# Reshaping an antibody Fv against an anti-sigma factor antagonist

The target is an anti-sigma factor antagonist from an unclassified member of the Acidobacteriota. The site is a largely helical surface, with nonpolar side chains flanked by charged and polar ones.

Target sequence: MAQPRLELEKLAGSDGDRLILGLKGPLSVETVPNFIQTVRPERAAHLILEMSGVSFLDSAGVGALVQLFVHRRNKGQTFALAGLTHQGSAIIQVAGLRKLFPTYASSEEALASGNH

Starting Fv (VH and VL): VH: QVQLVQSGAEVKKPGSSVKVSCKASGGSFRKSVFGWVRQAPGQGLEWVGSVLPVVDLANYARKFQGRVTITADKSSNIAYMELTSLRFEDTAVYYCARDSRDDDDDIFYLQDLRFDVWGQGTTVTVSS VL: QSALTQPPSASGSPGQSVTISCTGTYNDVRYMDFVSWYQQHAGKVPKLMIFEASKRPSGVPDRFSGSKSGNTASLTVSGLQAEDEADYYCSSSGNGFLTLVFGGGTKLTVL

Modelled complex:
Amino acid sequence: MAQPRLELEKLAGSDGDRLILGLKGPLSVETVPNFIQTVRPERAAHLILEMSGVSFLDSAGVGALVQLFVHRRNKGQTFALAGLTHQGSAIIQVAGLRKLFPTYASSEEALASGNH
Amino acid sequence: QVQLVQSGAEVKKPGSSVKVSCKASGGSFRKSVFGWVRQAPGQGLEWVGSVLPVVDLANYARKFQGRVTITADKSSNIAYMELTSLRFEDTAVYYCARDSRDDDDDIFYLQDLRFDVWGQGTTVTVSS
Amino acid sequence: QSALTQPPSASGSPGQSVTISCTGTYNDVRYMDFVSWYQQHAGKVPKLMIFEASKRPSGVPDRFSGSKSGNTASLTVSGLQAEDEADYYCSSSGNGFLTLVFGGGTKLTVL
């Protein structure tokens, strides 16, 4: 992974106060600063990160997710993950992040749950 | 100005439990990371576990998992470490330590821990 | 479980420089950019001397310096003084969240 990149893409299918961002690439020590700079300013009331393209997640990536959760919680905004890979799901479980914010099998499931 | 004051020495029997407290003053308690580090007589430093109070997340060294619980009480600014099923080899000085970086606008990065403030240590002796 | 290896001892004479190594086994050597160093005098609590491989907290003299190359971090103490005699520990979180590993420690003797 000589020059890892993390790409972010706004995905279609949410209403005006919801945002789904698709991530592609590693979420790790090298990519976290750009990830934070891109995502932290988002003002949508409900943010879902679609993570199926994130095949590698390390401690820096976990820390970034915690930081974003705290930042959004302080602003009354929600935060959720969807489509975690096996590696991502294991790391999220070990770190205890499931108690902080929801993790869904897919973005479709996340949208359905948030409509309640 | 930032200080950590720990509870006093404990003498315990094998198989029992100990709970050590760490009262923090100064800085932001909720956004700091609090760690517990032990040192057996004549031995090096050994990380036991850490807690991030703002989200009540903790993690532990593998050798202590199942026997240790690290918590933080945000209302009193006290961090705790409880170690159960004590063994003779748990005899050590137990330090609490704090990663008290300047937090600005809730921005903090957790890719590393650096303990810049240390408590005075609590001696735990396990003997029959 | 220690991922960090230090020599058990090091020595130097007053005024000289000594370097203490800390070698990790990380697949991504950039985790060594976040190594910290602690000084512990006998009977005292540890003190943070270096963080992020090379940065000094306020109040730490600049004769303490840190560097890294690949999976090896180094602490260099220049202009050795008698009070530098202590145990020195490196630490790293590696790829773990809210985790830390210490090296085994190096006893620095000032001759």

All structures and outcomes here are computed from modelled interfaces rather than measured. Numbering is sequential along each chain. H: and L: mark the antibody's heavy and light chains, and unprefixed residues belong to the target.

Initially, CDR-H2 lies against Val66, Phe69, Val70 and Leu100, while CDR-H3 spans Val32, Arg40 and Gln67. CDR-L1 meets Val29, Glu30 and Asp58, and CDR-L3 covers Ser59 through Val66.

## Trial 1: H:D104E + L:G96I

After H:D104E + L:G96I, predicted affinity is higher than at the start. L:Gly96 offers only a backbone hydrogen bond to Ser59, whereas isoleucine packs against Val94. Nonpolar burial may outweigh the Ser59 contacts lost here and at L:Asn95 and L:Phe97. H:Glu104, like the aspartate, has no steady contact yet. Both substitutions are kept.

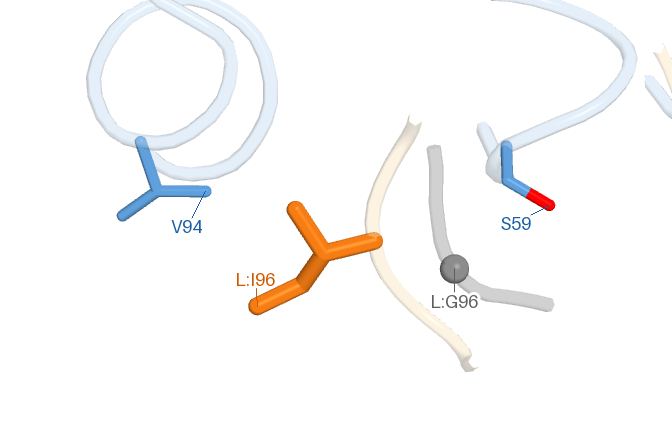
L:G96I near Ser59 and Val94, with the old side chain gray, the new one orange and target residues blue. Only one of the repeated predictions is pictured each time, with dashes for its possible hydrogen bonds; a bond that most other predictions lack is treated as absent in the text.

## Trial 2: H:I107L + H:Q111Y

H:I107L + H:Q111Y is predicted to favor binding. H:Leu107 trades isoleucine's contact with Arg40 for Val70, a natural nonpolar partner, and retains Gln67. H:Gln111 packs only on Ala60, but the broad tyrosine ring also covers Val29 and Ser59. Either change could help, and both carry forward.

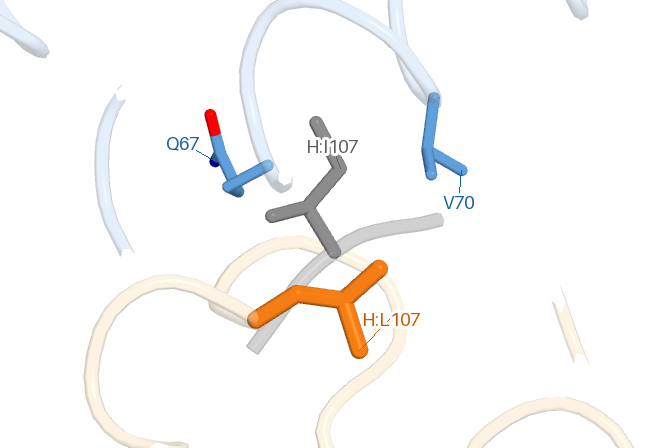
H:I107L beside Gln67 and Val70, with the old binder superposed on the new pose.

## Trial 3: H:V55I + H:D105N + L:F97Y

Introducing H:V55I + H:D105N + L:F97Y severely compromises predicted affinity. The variant has no reliable pose, so only the old contacts guide us. H:Val55 fits against Val66, Phe69 and Leu100, and L:Phe97 against Val62, Gly63 and Val66; either site may lack spare room. Asparagine also removes the charge that pairs H:Asp105 with Arg40. The set is discarded.

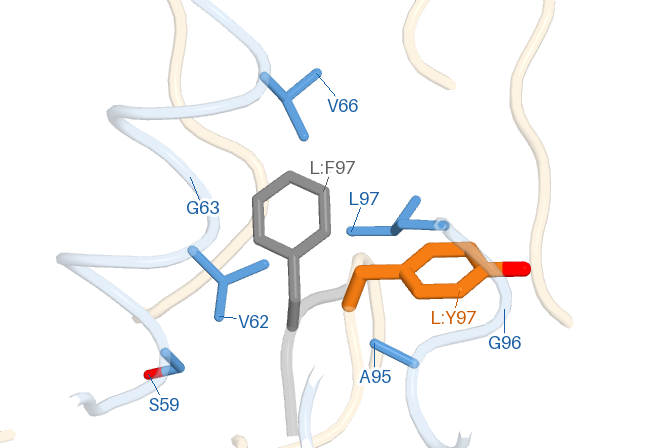
L:F97Y with Ser59, Val62, Gly63, Val66 and Ala95 through Leu97.

## Trial 4: H:D105I + H:L107V

The H:D105I + H:L107V variant is likely to bind far less avidly than the best design so far. Its placement is uncertain. Isoleucine cannot form H:Asp105's salt bridge to Arg40, and valine may be too short to span Gln67 and Val70 as H:Leu107 does. Neither is kept.

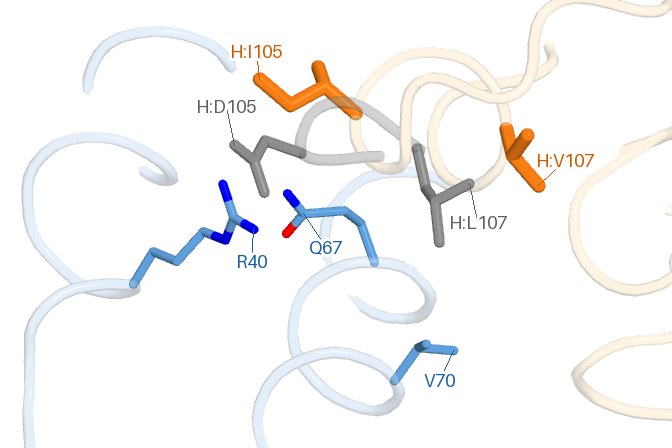
H:D105I + H:L107V superposed on the earlier pose, near Arg40, Gln67 and Val70.

## Trial 5: H:L52A + H:V54I

After H:L52A + H:V54I, predicted affinity is much lower, and the model cannot settle on a complex. H:Leu52 only grazes Val66, though it might support the loop. H:Val54 packs on Val70 with its backbone bonded to Arg73, an arrangement extra bulk could disturb. The pair is dropped.

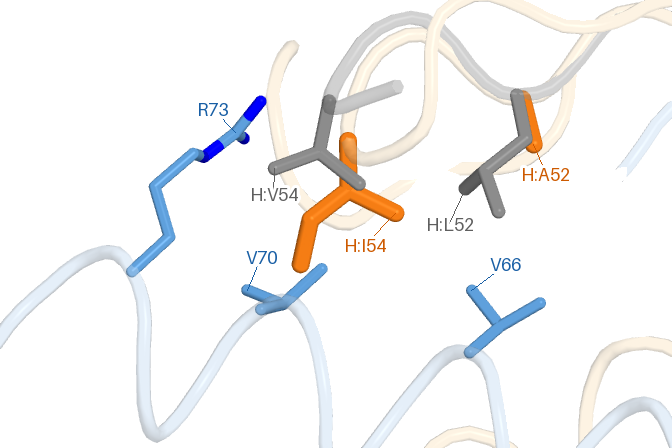
H:L52A + H:V54I overlaid on the earlier pose, near Val66, Val70 and Arg73.

## Trial 6: H:F108M + L:F97W

H:F108M + L:F97W strongly disfavors predicted binding. No dependable pose emerges. H:Phe108 rests against Val32, Ile36, Ala64 and Gln67, which flexible methionine may fill poorly. Tryptophan may be too large for L:Phe97's place over Gly63. Both phenylalanines stay.

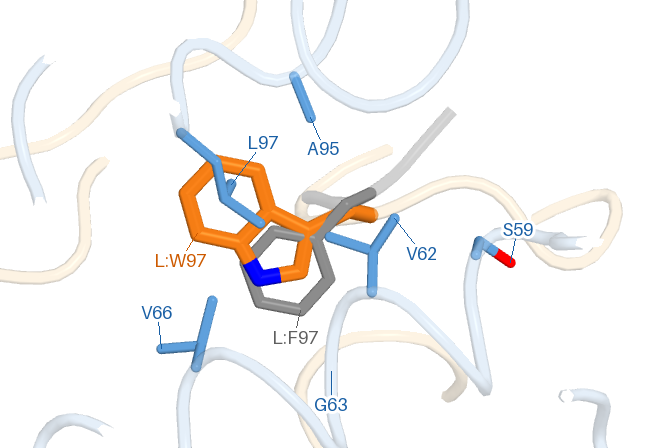
L:F97W overlaid on the earlier pose, with Ser59, Val62, Gly63, Val66, Ala95 and Leu97.

## Trial 7: H:D112E + L:S93G + L:N95K

Introducing H:D112E + L:S93G + L:N95K improves predicted affinity. The substituted residues' contacts do not explain why: H:112 and L:93 have no steady partners, and L:95 only brushes Ser59, before and after. The effect may be indirect, since H:Phe108 and L:Phe97 gain backbone hydrogen bonds to Gln67 and Ser59, respectively, and L:Tyr31 gains packing on Val29. All three are kept.

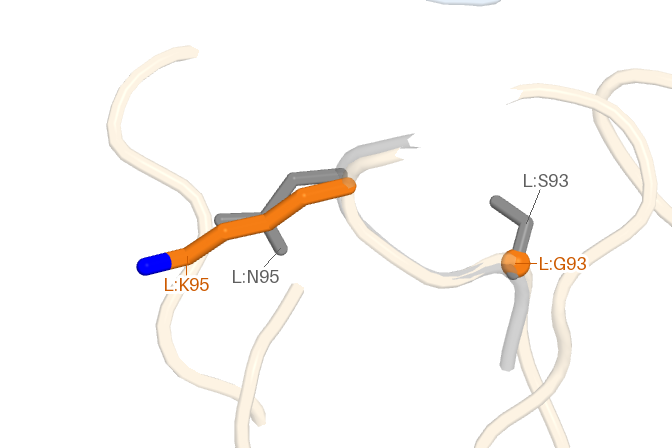
L:S93G + L:N95K, with no target residue close enough to draw.

## Trial 8: H:V54S + H:Y111R

The H:V54S + H:Y111R variant is expected to bind far less avidly. H:Ser54 preserves the backbone bond to Arg73 but loses valine's packing on Val70. H:Arg111 keeps Ser59 and Ala60 but misses Val29. H:Leu107 and H:Glu104, which by now touches Val70, also leave that residue, so lost nonpolar packing is a plausible cause. The pair is rejected.

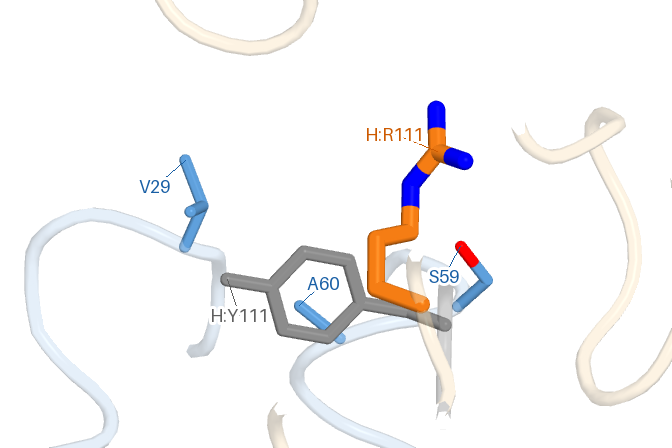
H:Y111R beside Val29, Ser59 and Ala60.

## Trial 9: H:D99L + H:L107R

After H:D99L + H:L107R, predicted affinity is lower. H:99 has no steady contact in either form. H:Arg107 abandons leucine's contacts with Gln67 and Val70 and lies against Arg40, probably a repulsive pairing. H:Glu104 also loses Val70 and a hydrogen bond to Asn74. Neither substitution carries forward.

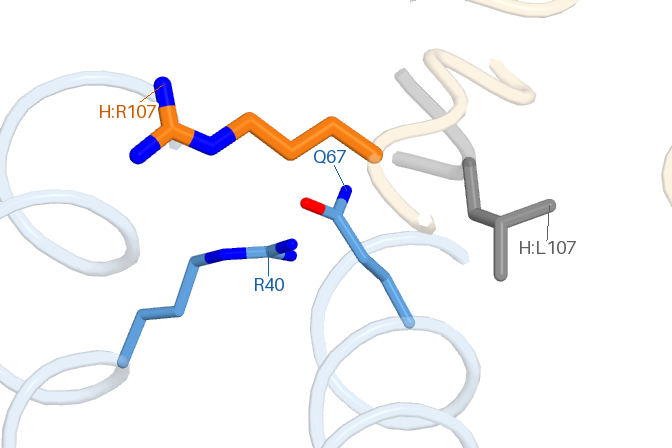
H:L107R near Arg40 and Gln67, with the old binder superposed on the new pose.

## Trial 10: H:R30E + L:D33N

H:R30E + L:D33N favors binding in the prediction. H:Arg30 sits close to the similarly charged Arg73; glutamate removes that pairing without making a steady contact. Relieved repulsion is the likely explanation, although L:D33N, which makes no steady contact either, could contribute indirectly. Both are kept.

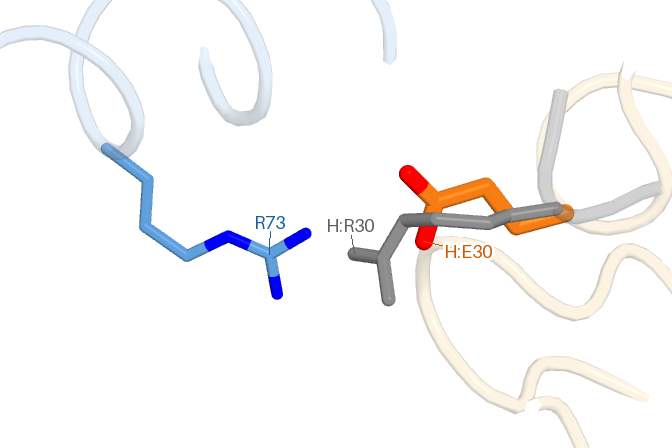
H:R30E near Arg73.

## Trial 11: H:V54N + L:R30E

Introducing H:V54N + L:R30E compromises predicted affinity. H:Asn54 keeps valine's contacts and adds a side-chain hydrogen bond to Arg73. However, L:Arg30's salt bridge with the target's Glu30 becomes a meeting of negative charges, which probably costs binding. H:Asp105 also loses its salt bridge, and H:Glu104 its contacts. The pair is dropped.

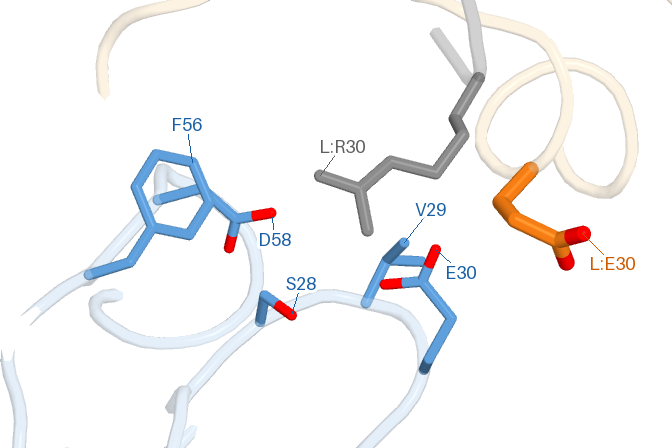
L:R30E with the target's Ser28, Val29, Glu30, Phe56 and Asp58.

## Trial 12: H:L57K + H:L107Y

The H:L57K + H:L107Y variant is likely to bind much less avidly. H:Lys57 keeps leucine's Gly96 contact and adds Leu97 and a hydrogen bond to the Ala95 backbone. H:Tyr107 retains the backbone bond to Gln67 but loses the packing on Gln67 and Val70. H:Glu104 disengages and H:Phe108 leaves Val32, suggesting that CDR-H3 is poorly seated. Neither is kept.

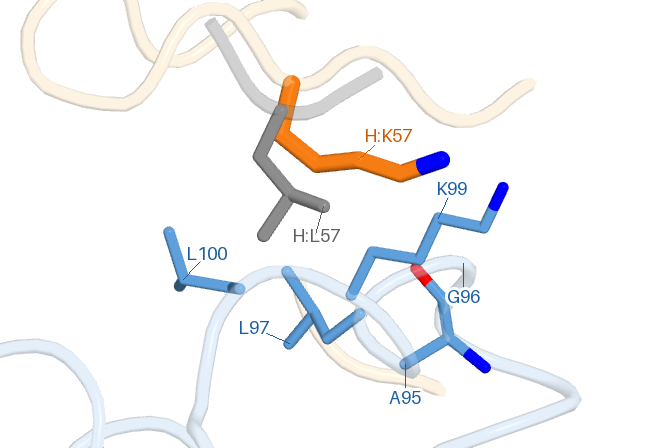
H:L57K with Ala95, Gly96, Leu97, Lys99 and Leu100.

## Trial 13: H:D56Y + H:Y111L

After H:D56Y + H:Y111L, predicted affinity is far lower. H:Asp56 bonds to Lys99 through its backbone, while tyrosine scarcely reaches it and lacks the complementary charge. H:Leu111 preserves the packing on Ser59 and Ala60. H:Asn59 loses its bond to the Ala95 backbone and H:Glu104 again disengages, so the damage may be distributed. The pair is rejected.

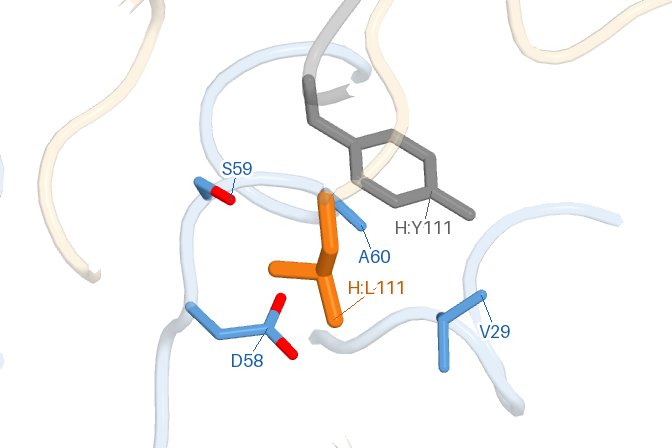
H:Y111L beside Val29, Asp58, Ser59 and Ala60.

## Trial 14: H:L57Q + L:R30G

H:L57Q + L:R30G has a roughly neutral influence on predicted binding. H:Gln57 keeps Gly96, adds packing on Leu97, and hydrogen-bonds to Lys99 and the Ala95 backbone. L:Gly30 gives up arginine's packing on Val29 and salt bridge to Glu30. Gains and losses may cancel, and the best design so far stands.

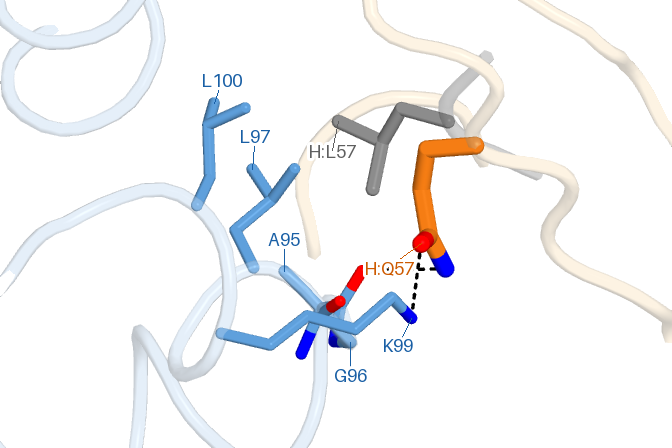
H:L57Q with Ala95, Gly96, Leu97, Lys99 and Leu100.

## Trial 15: H:V55F + H:D105Y + H:L107R

Introducing H:V55F + H:D105Y + H:L107R badly compromises predicted affinity. Without a trustworthy pose, the cause is uncertain. Phenylalanine may overfill H:Val55's hydrophobic site, tyrosine cannot replace H:Asp105's salt bridge, and H:Arg107 could again face Arg40. All are discarded.

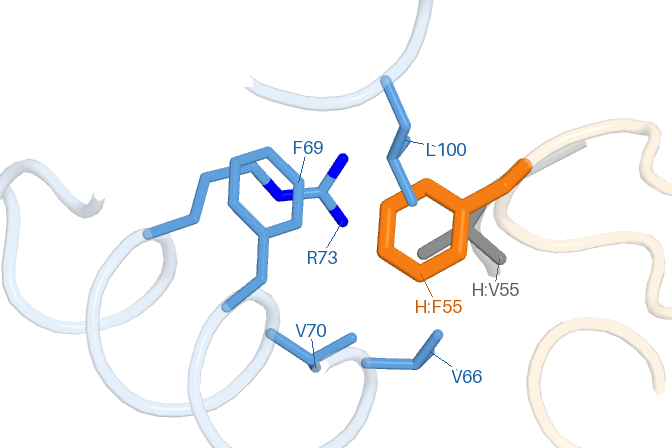
H:V55F with Val66, Phe69, Val70, Arg73 and Leu100.

## Trial 16: H:N59K + H:D106G + L:R30S

The H:N59K + H:D106G + L:R30S variant is expected to bind less avidly. H:Lys59 shifts asparagine's hydrogen bond from the Ala95 backbone to that of Val94. H:Gly106 exchanges a glancing Gln67 contact for a backbone bond to Arg40. L:Ser30 loses Val29 and the Glu30 salt bridge, perhaps without enough compensation, while H:Glu104 leaves Val70. None is kept.

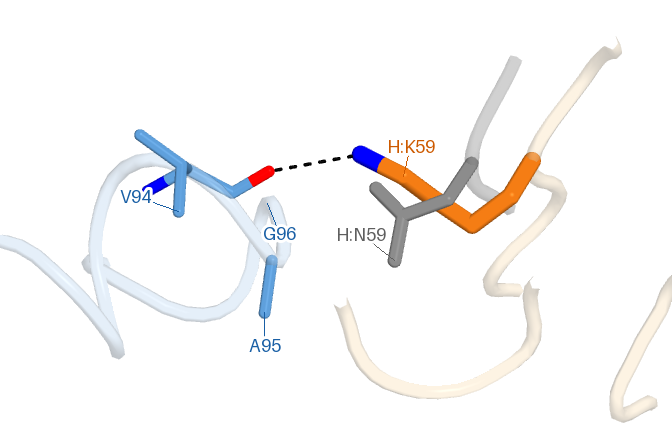
H:N59K beside Val94, Ala95 and Gly96.

## The resulting design

The overall best comes from trial 10 and combines H:R30E + H:D104E + H:I107L + H:Q111Y + H:D112E with L:D33N + L:S93G + L:N95K + L:G96I. It is predicted to bind far better than the start, with a confidently modelled interface.

Final Fv: VH: QVQLVQSGAEVKKPGSSVKVSCKASGGSFEKSVFGWVRQAPGQGLEWVGSVLPVVDLANYARKFQGRVTITADKSSNIAYMELTSLRFEDTAVYYCARDSRDDEDDLFYLYELRFDVWGQGTTVTVSS VL: QSALTQPPSASGSPGQSVTISCTGTYNDVRYMNFVSWYQQHAGKVPKLMIFEASKRPSGVPDRFSGSKSGNTASLTVSGLQAEDEADYYCSSGGKIFLTLVFGGGTKLTVL

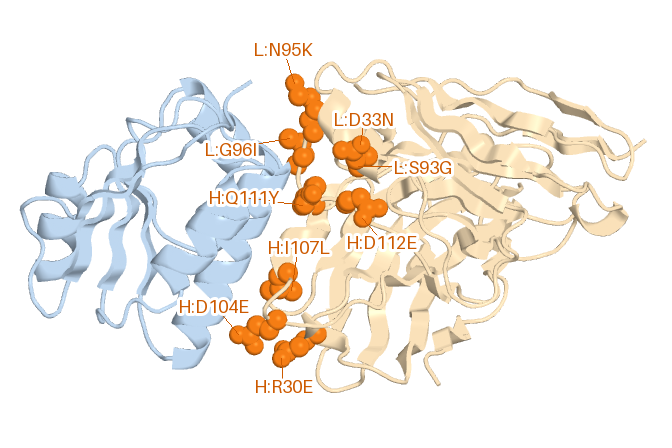
The final complex, with the target pale blue, the binder pale orange and side chains that differ from the start as orange spheres.

## What this target wants

Because the substitutions come in groups, individual preferences remain inferences. The predictions favor a closely fitted nonpolar core: H:Val55 against Val66, Phe69 and Leu100; H:Val54 and H:Leu107 on Val70; H:Phe108 on Val32 and Ile36; and L:Phe97 over Val62, Gly63 and Val66. L:Ile96 extends that packing to Val94 and Ala95, and H:Tyr111 covers Ser59 and Ala60.

Around this core, they favor complementary polar groups: H:Asp105 for Arg40, H:Asp56 near Lys99, and H:Glu104 bonding to Asn74 while packing on Val70. L:Arg30 suits Glu30, although its loss is tolerated alongside H:L57Q.

The predictions argue against enlarging H:Val55 or L:Phe97, removing H:Asp105's charge, or loosening the packing on Val70. They also disfavor positive charge facing Arg40 or Arg73 and negative charge facing Glu30.